# A minibinder at the surface of pyridoxine 5'-phosphate synthase

The target sequence came from pyridoxine 5'-phosphate synthase: MSDICAQLKDSNIVVSLFIDAHKSQIDAAKACGAPVIELHTGHYADTTGEVQKAEFERIKTMATYAHSLGLQVNAGHGLTMENTTEIAKLPEIVELNIGHSIIARAVFVGLAQATQEMKNLLTEARL

We began with this 64-residue minibinder: SKRAALRLAREIVRELSALDSDATVEVVVEPGMVEVEVTFPLGDPRGRLRLRVTIPIPYDPRDQ

Every structure and change in binding here was computed, not measured in the lab. All mutations were in the binder, and residues numbered above 64 always belong to the target.

The site combined a strand edge with a helical face. The binder's third strand and the loop before it formed backbone hydrogen bonds with target Val94, Leu96 and Ile98. Its first helix lay against target Leu111, Ala112 and Thr115, and its loop reached Leu122 and Arg126.

## The helical face and strand edge

Our first step combined Leu16 to Pro, Leu19 to Phe and Phe40 to Met. Predicted engagement with the target faded. The original side chains had all met target Thr115, and the variant could not be placed reliably. Proline may have disrupted the helix, though its effect was not isolated.

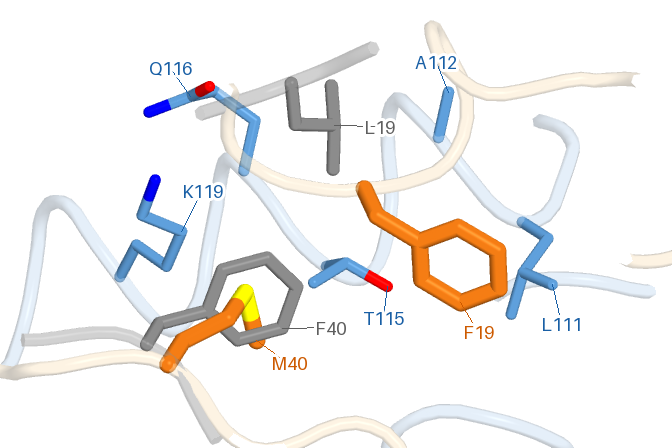
Leu19 to Phe and Phe40 to Met, overlaid on the earlier pose near target Thr115 and Lys119, with old side chains gray, new ones orange and target residues blue. These views use one predicted model apiece and draw its polar contacts as dashes; the discussion ignores those that don't recur across predictions.

Step two made Phe40 to Gln, Leu49 to Val and Leu51 to Phe. Modelled with the target, this seemed a weaker binder. Leu49 had nestled among target Ile98, Met118, Lys119 and Leu122, with Phe40 and Leu51 covering nearby surface. No dependable pose emerged, perhaps because so much hydrophobic packing changed together.

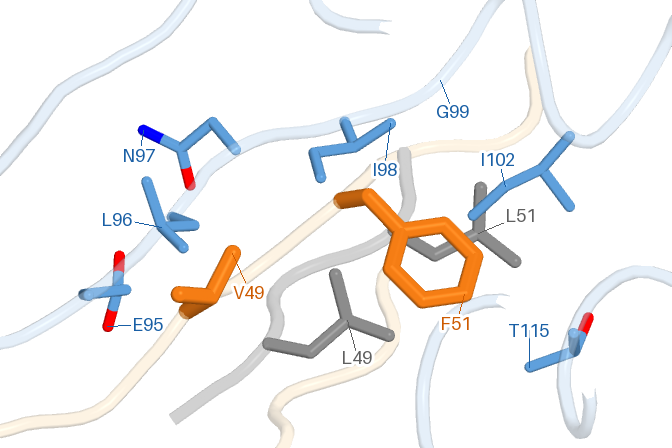
Leu51 to Phe and Leu49 to Val, overlaid on the earlier pose near target Ile98 and Ile102.

Step three, Val25 to Ala with Leu51 to Ile, was predicted to associate about as readily as the running best. Position 25 stayed off the interface. Ile51 kept target Ile102 and exchanged Gly99 for Thr115, while binder Glu15 picked up Leu111 and Ala112 without evident benefit.

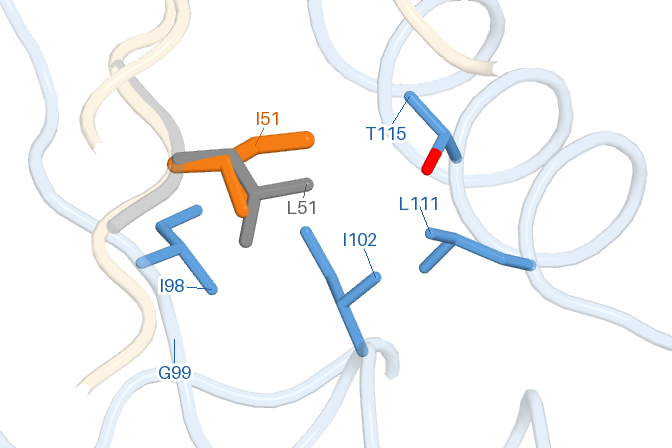
Leu51 to Ile beside target Gly99, Ile102 and Thr115.

Step four, Leu16 to Phe, Leu51 to Arg and Arg52 to Phe, weakened predicted binding. The complex became uncertain. Both leucines had rested on largely nonpolar surface, where extra bulk or charge may have fitted poorly.

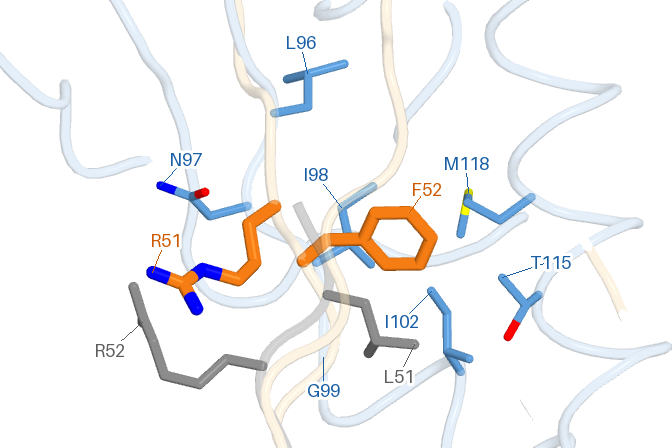
Leu51 to Arg and Arg52 to Phe, overlaid on the earlier pose near target Ile98, Gly99 and Ile102.

Once step five introduced Leu19 to Ile, Arg46 to Met and Arg52 to Lys, the modelled interaction persisted much as before. So did the contacts. Met46 still held target Arg126 through packing and a backbone hydrogen bond, neither of which needs a charged side chain.

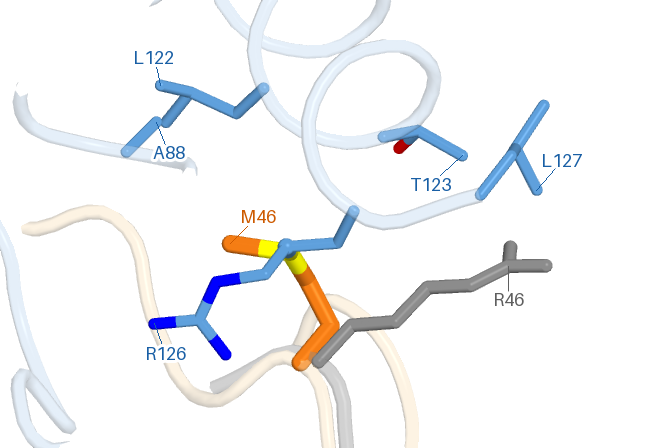
Arg46 to Met near target Arg126 and Leu127.

Step six brought Phe40 to Tyr, Leu49 to Asn and Leu51 to Ile, and the computed consequence for complex formation was a loss. The binder found no convincing placement. Since Ile51 had been tolerated, added polarity at the packing positions 40 and 49 was the likelier cause.

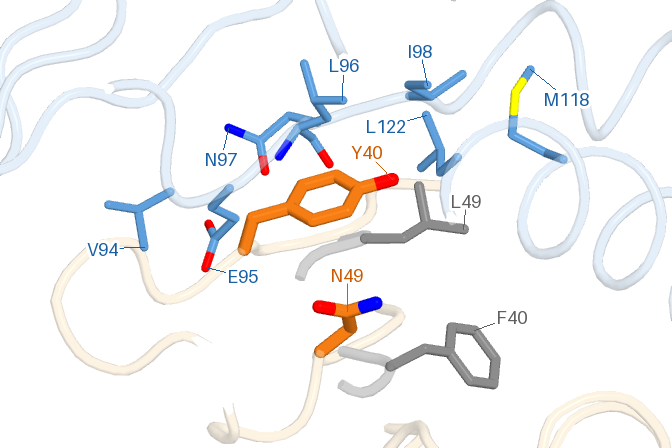
Phe40 to Tyr and Leu49 to Asn, overlaid on the earlier pose near target Ile98, Met118 and Leu122.

With Arg46 to Lys, Arg50 to Lys and Leu51 to Glu in step seven, predicted engagement remained steady. Yet the binder slid. Lys50 took over Arg48's backbone pairing with target Val94 and Leu96, Lys46 left Arg126, and Glu51 moved to Met118, Lys119 and Leu122. The strand could evidently pair in another alignment, or register.

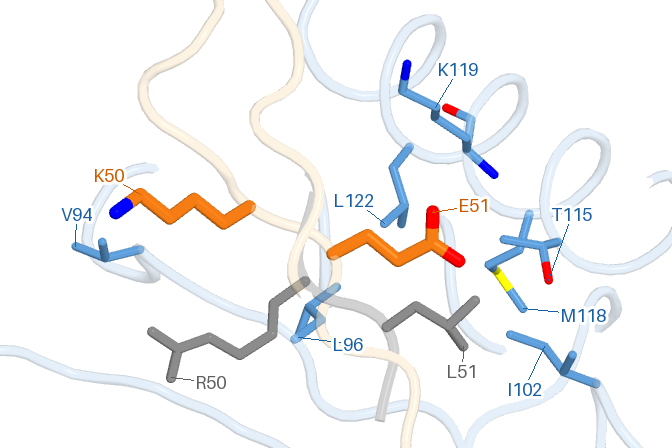
Leu51 to Glu and Arg50 to Lys near target Val94 and Lys119, with the old binder superposed on the new pose.

Step eight made Glu11 to Arg, Thr39 to Val and Leu51 to Ile, and the modelled binder seemed no different in strength. Position 11 had no lasting contact, position 39 only grazed target Glu95, and Ile51 again met Ile102 and Thr115.

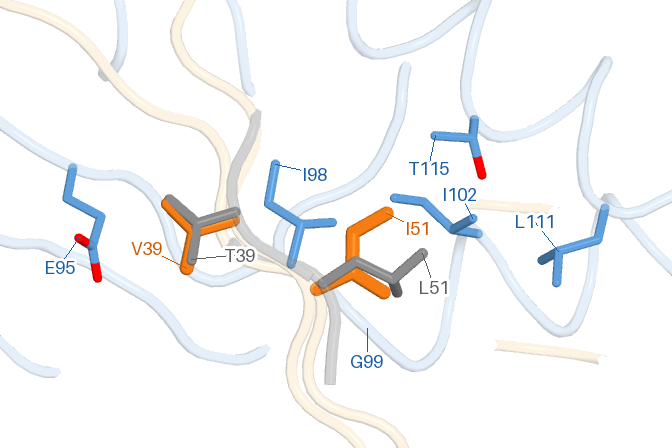
Leu51 to Ile and Thr39 to Val with target Glu95, Ile102 and Thr115.

Step nine, Asp20 to Glu with Arg52 to Leu, was expected to associate about as readily as the running best, still the starting design. The longer acid preserved the salt bridge to target Lys119, and position 52 continued merely to brush Ile98 and Gly99.

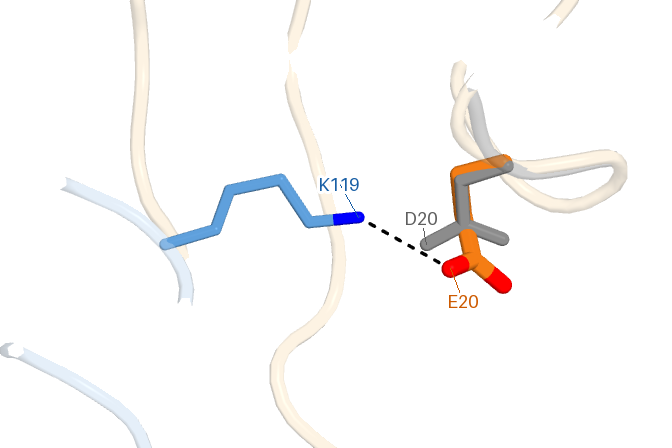
Asp20 to Glu opposite target Lys119.

## The loop entering the third strand

Step ten, Arg48 to Tyr with Leu49 to Gln, greatly strengthened predicted binding and became the running best. Position 48 gave up its backbone pairing and its salt bridge to target Glu95. Gln49 left the hydrophobic patch around Ile98, hydrogen-bonding to Leu122's backbone and leaning on Arg126. Meanwhile binder Arg50 paired with Val94, and Leu51 reached Ile98. The gain plausibly came from this shifted register with leucine filling the patch, though neither mutation was tested alone.

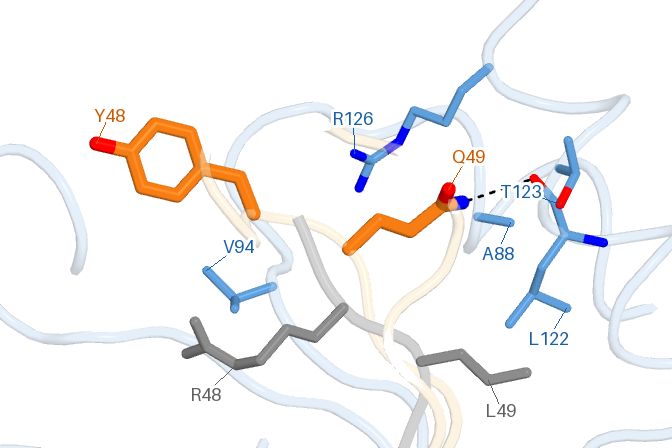
Leu49 to Gln and Arg48 to Tyr near target Val94, Leu122 and Arg126, with the old binder superposed.

Once step eleven introduced Asp44 to Gly, Tyr48 to Arg and Gln49 to Leu, the modelled interaction weakened. Position 44 stayed clear of the target. Arg48 and Leu49 recovered their starting contacts and the original register returned, supporting our reading of step ten.

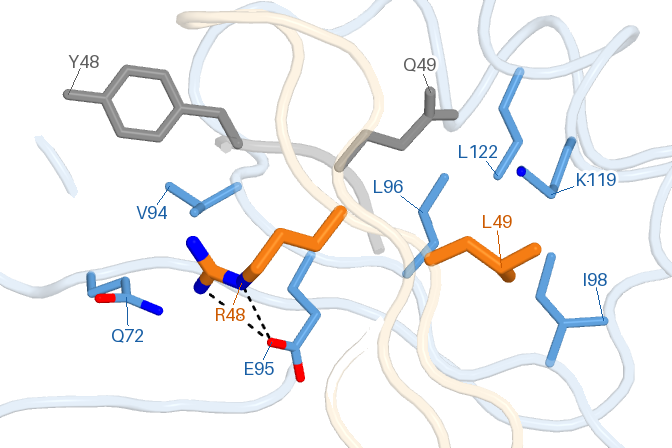
Gln49 to Leu and Tyr48 to Arg near target Glu95, Ile98 and Leu122, with the old binder superposed.

Step twelve, Tyr48 to Trp with Arg50 to Asn, meant a predicted loss for complex formation. Tryptophan spread over target Ala88, Ile93 through Leu96, Leu122 and Arg126, far beyond tyrosine's light touch. However, Asn50 replaced the Glu95 salt bridge with a hydrogen bond, and Gln49 lost its bond to Leu122. Those costs may have outweighed the packing.

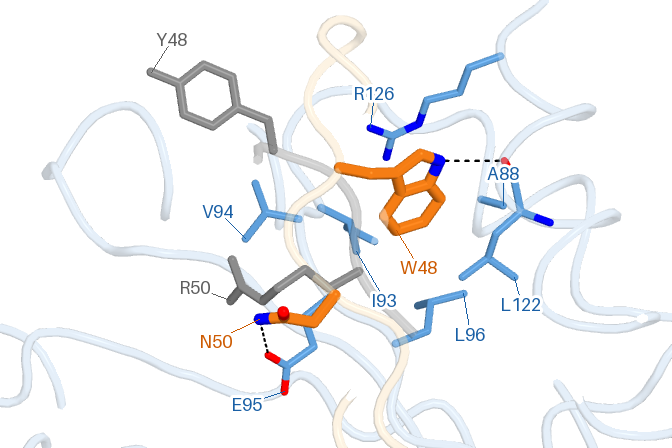
Tyr48 to Trp and Arg50 to Asn among target Val94, Glu95, Leu122 and Arg126.

With Asp44 to Gly, Gly47 to Leu and Gln49 to Leu in step thirteen, computed engagement faded. Leu47 met target Arg126, and Leu49 reclaimed Ile98 and Met118 from Leu51. Tyr48 paired with Val94, marking a return toward the original register.

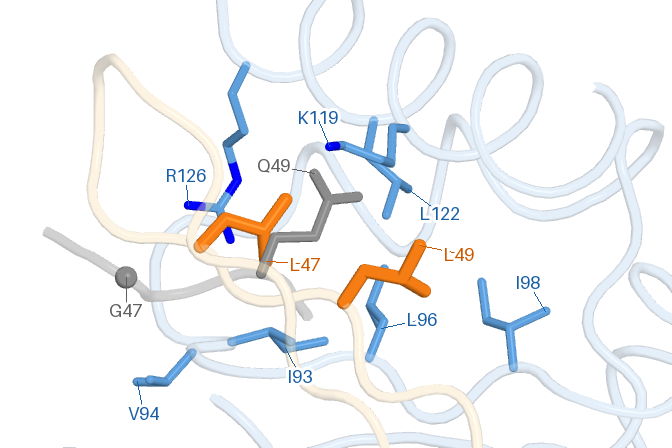
Gln49 to Leu and Gly47 to Leu near target Ile98, Leu122 and Arg126, with the old binder superposed.

## The third strand and first helix

Step fourteen made Leu19 to Tyr, Arg52 to Phe and Thr54 to Leu, giving a far weaker binder in the model. In the running best, Arg52 formed a salt bridge with target Glu95, and Thr54 hydrogen-bonded to Asn97. Nonpolar side chains could do neither, and tyrosine may have crowded Ala112 and Thr115, but there was no trustworthy pose to check.

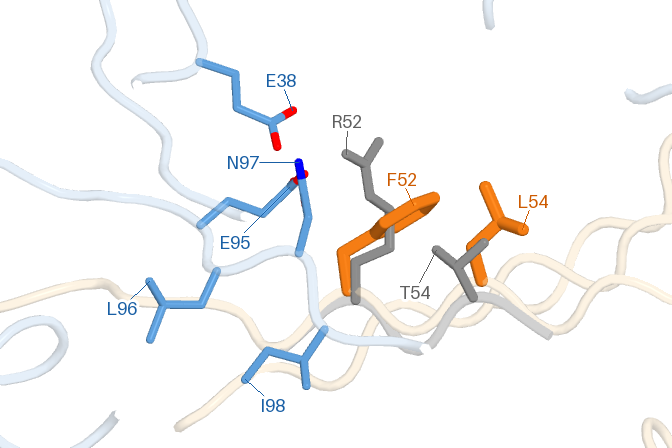
Arg52 to Phe and Thr54 to Leu near the target's Glu38, Glu95 and Asn97.

Step fifteen, Ile12 to Leu, Asp20 to Ala and Val53 to Leu, was predicted to associate far less readily than the running best. Leu12 scarcely reached target Leu111, and Ala20 lost the Lys119 salt bridge. Leu53 kept Ile102 and added Gly99, but neighbouring Thr54 lost its backbone bond to Ile98. Several supports seemed to loosen together.

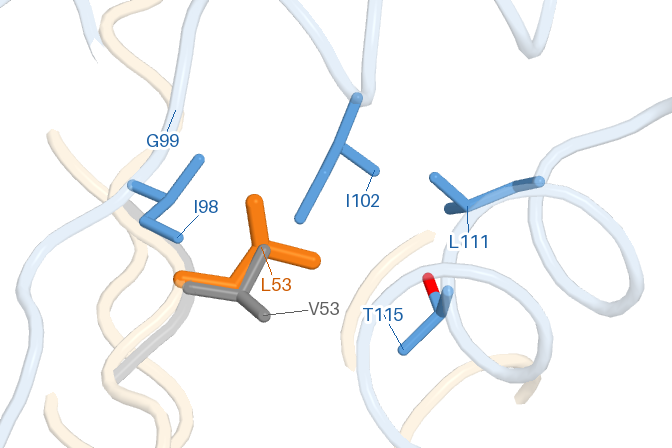
Val53 to Leu beside target Ile98, Gly99 and Ile102.

## The loop facing target Arg126

Step sixteen, Leu8 to Arg, Gly47 to Leu and Gln49 to Leu, strengthened predicted binding and became the running best. Leu47 settled against target Leu96, Leu122 and Arg126, Leu49 returned to the hydrophobic patch, and binder Glu15 bonded to Ala112's backbone.

We saw these loop mutations, and the same return of register, fare worse in step thirteen. The variants differed only at positions 8 and 44, neither in steady contact with the target, so the contacts did not fully explain the reversal.

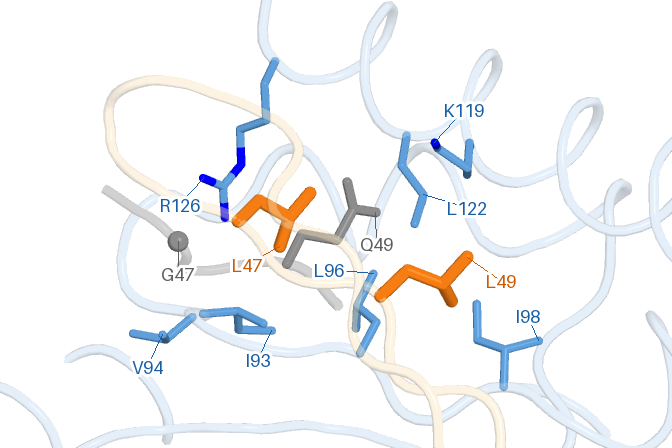
Gln49 to Leu and Gly47 to Leu near target Leu96, Leu122 and Arg126, with the old binder superposed.

Once step seventeen introduced Pro45 to Leu, Leu47 to Gly and Tyr48 to Asp, the modelled interaction strengthened, and all three were carried forward. Position 45 traded a backbone bond to target Arg126 for packing against Thr123 and Arg126, while Gly47 shed leucine's packing. Asp48 left the strand pairing and made a backbone hydrogen bond to Arg126, whose positive charge may also suit a nearby acid. Arg50 paired with Val94 again, restoring the shifted register.

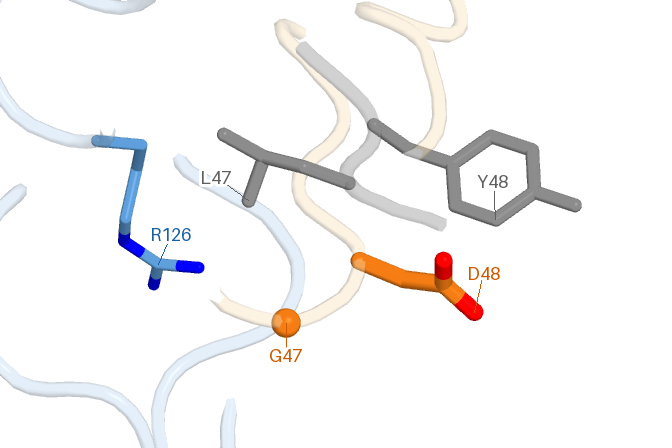
Tyr48 to Asp and Leu47 to Gly beside target Arg126, with the old binder superposed.

Step eighteen, Asp48 to Arg with Leu51 to Ile, brought a large computed loss in complex formation. Arg48 resumed its strand pairing and Glu95 salt bridge. Position 51 abandoned target Ile98, Met118, Lys119 and Leu122 for Ile102 and Thr115, as the original register returned.

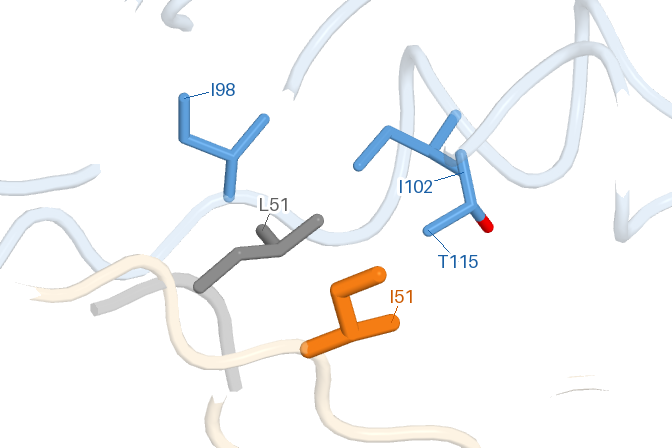
Leu51 to Ile near target Ile98, Ile102 and Thr115, with the old binder superposed.

With Met33 to Ala, Asp44 to Gly and Asp48 to Arg in step nineteen, predicted engagement fell sharply. Positions 33 and 44 stayed off the interface, while Arg48 again took target Val94, Glu95 and Leu96. The same slide without a mutation at 51 pointed to Arg48 as the likely shared cause.

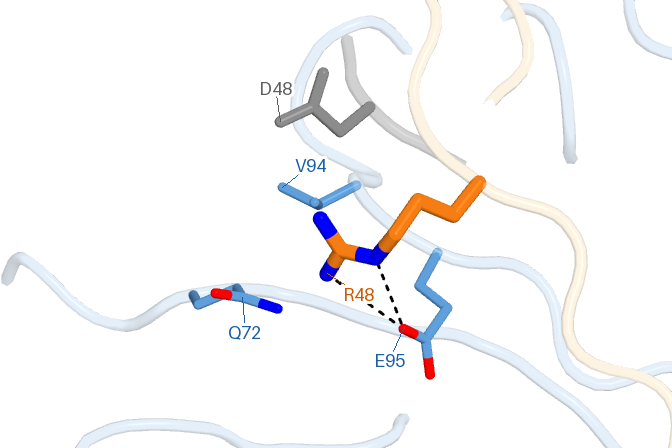
Asp48 to Arg near target Gln72, Val94 and Glu95, with the old binder superposed.

## The whole interface

The overall best was the design from step seventeen: SKRAALRRAREIVRELSALDSDATVEVVVEPGMVEVEVTFPLGDLRGDLRLRVTIPIPYDPRDQ

It was predicted to bind far better than the start, in a confidently modelled complex. Its net mutations were Leu8 to Arg, Pro45 to Leu and Arg48 to Asp.

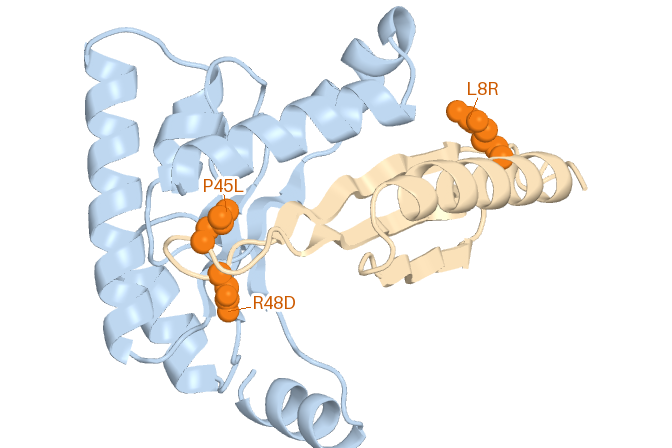
The final complex, with the target pale blue, the binder pale orange and side chains differing from the start as orange spheres.

So what did this target want? The predictions favored binder positions 50, 52 and 54 pairing with the backbone of target Val94, Leu96 and Ile98. Polar side chains suited that face: arginines at 50 and 52 for target Glu95, with Arg52 also reaching target Glu38, and threonine at 54 for Asn97. Between them, hydrophobic Leu51 filled the patch around Ile98, Met118 and Leu122, and Val53 covered Ile102.

Along the target's helix, they favored keeping hydrophobic Ile12, Leu16, Leu19, Phe40 and Leu42, plus an acid at 20 for Lys119. In the loop, the best combination set Leu45, Asp48 and Leu49 around target Arg126.

Because mutations came in groups, the cautions remain inferences. The predictions argued against proline or aromatics at 16 and 19, and against removing the charges at 20, 50 and 52. Most clearly, they disfavored restoring arginine at 48, whose attractive-looking salt bridge repeatedly came with the original register and weaker predicted binding.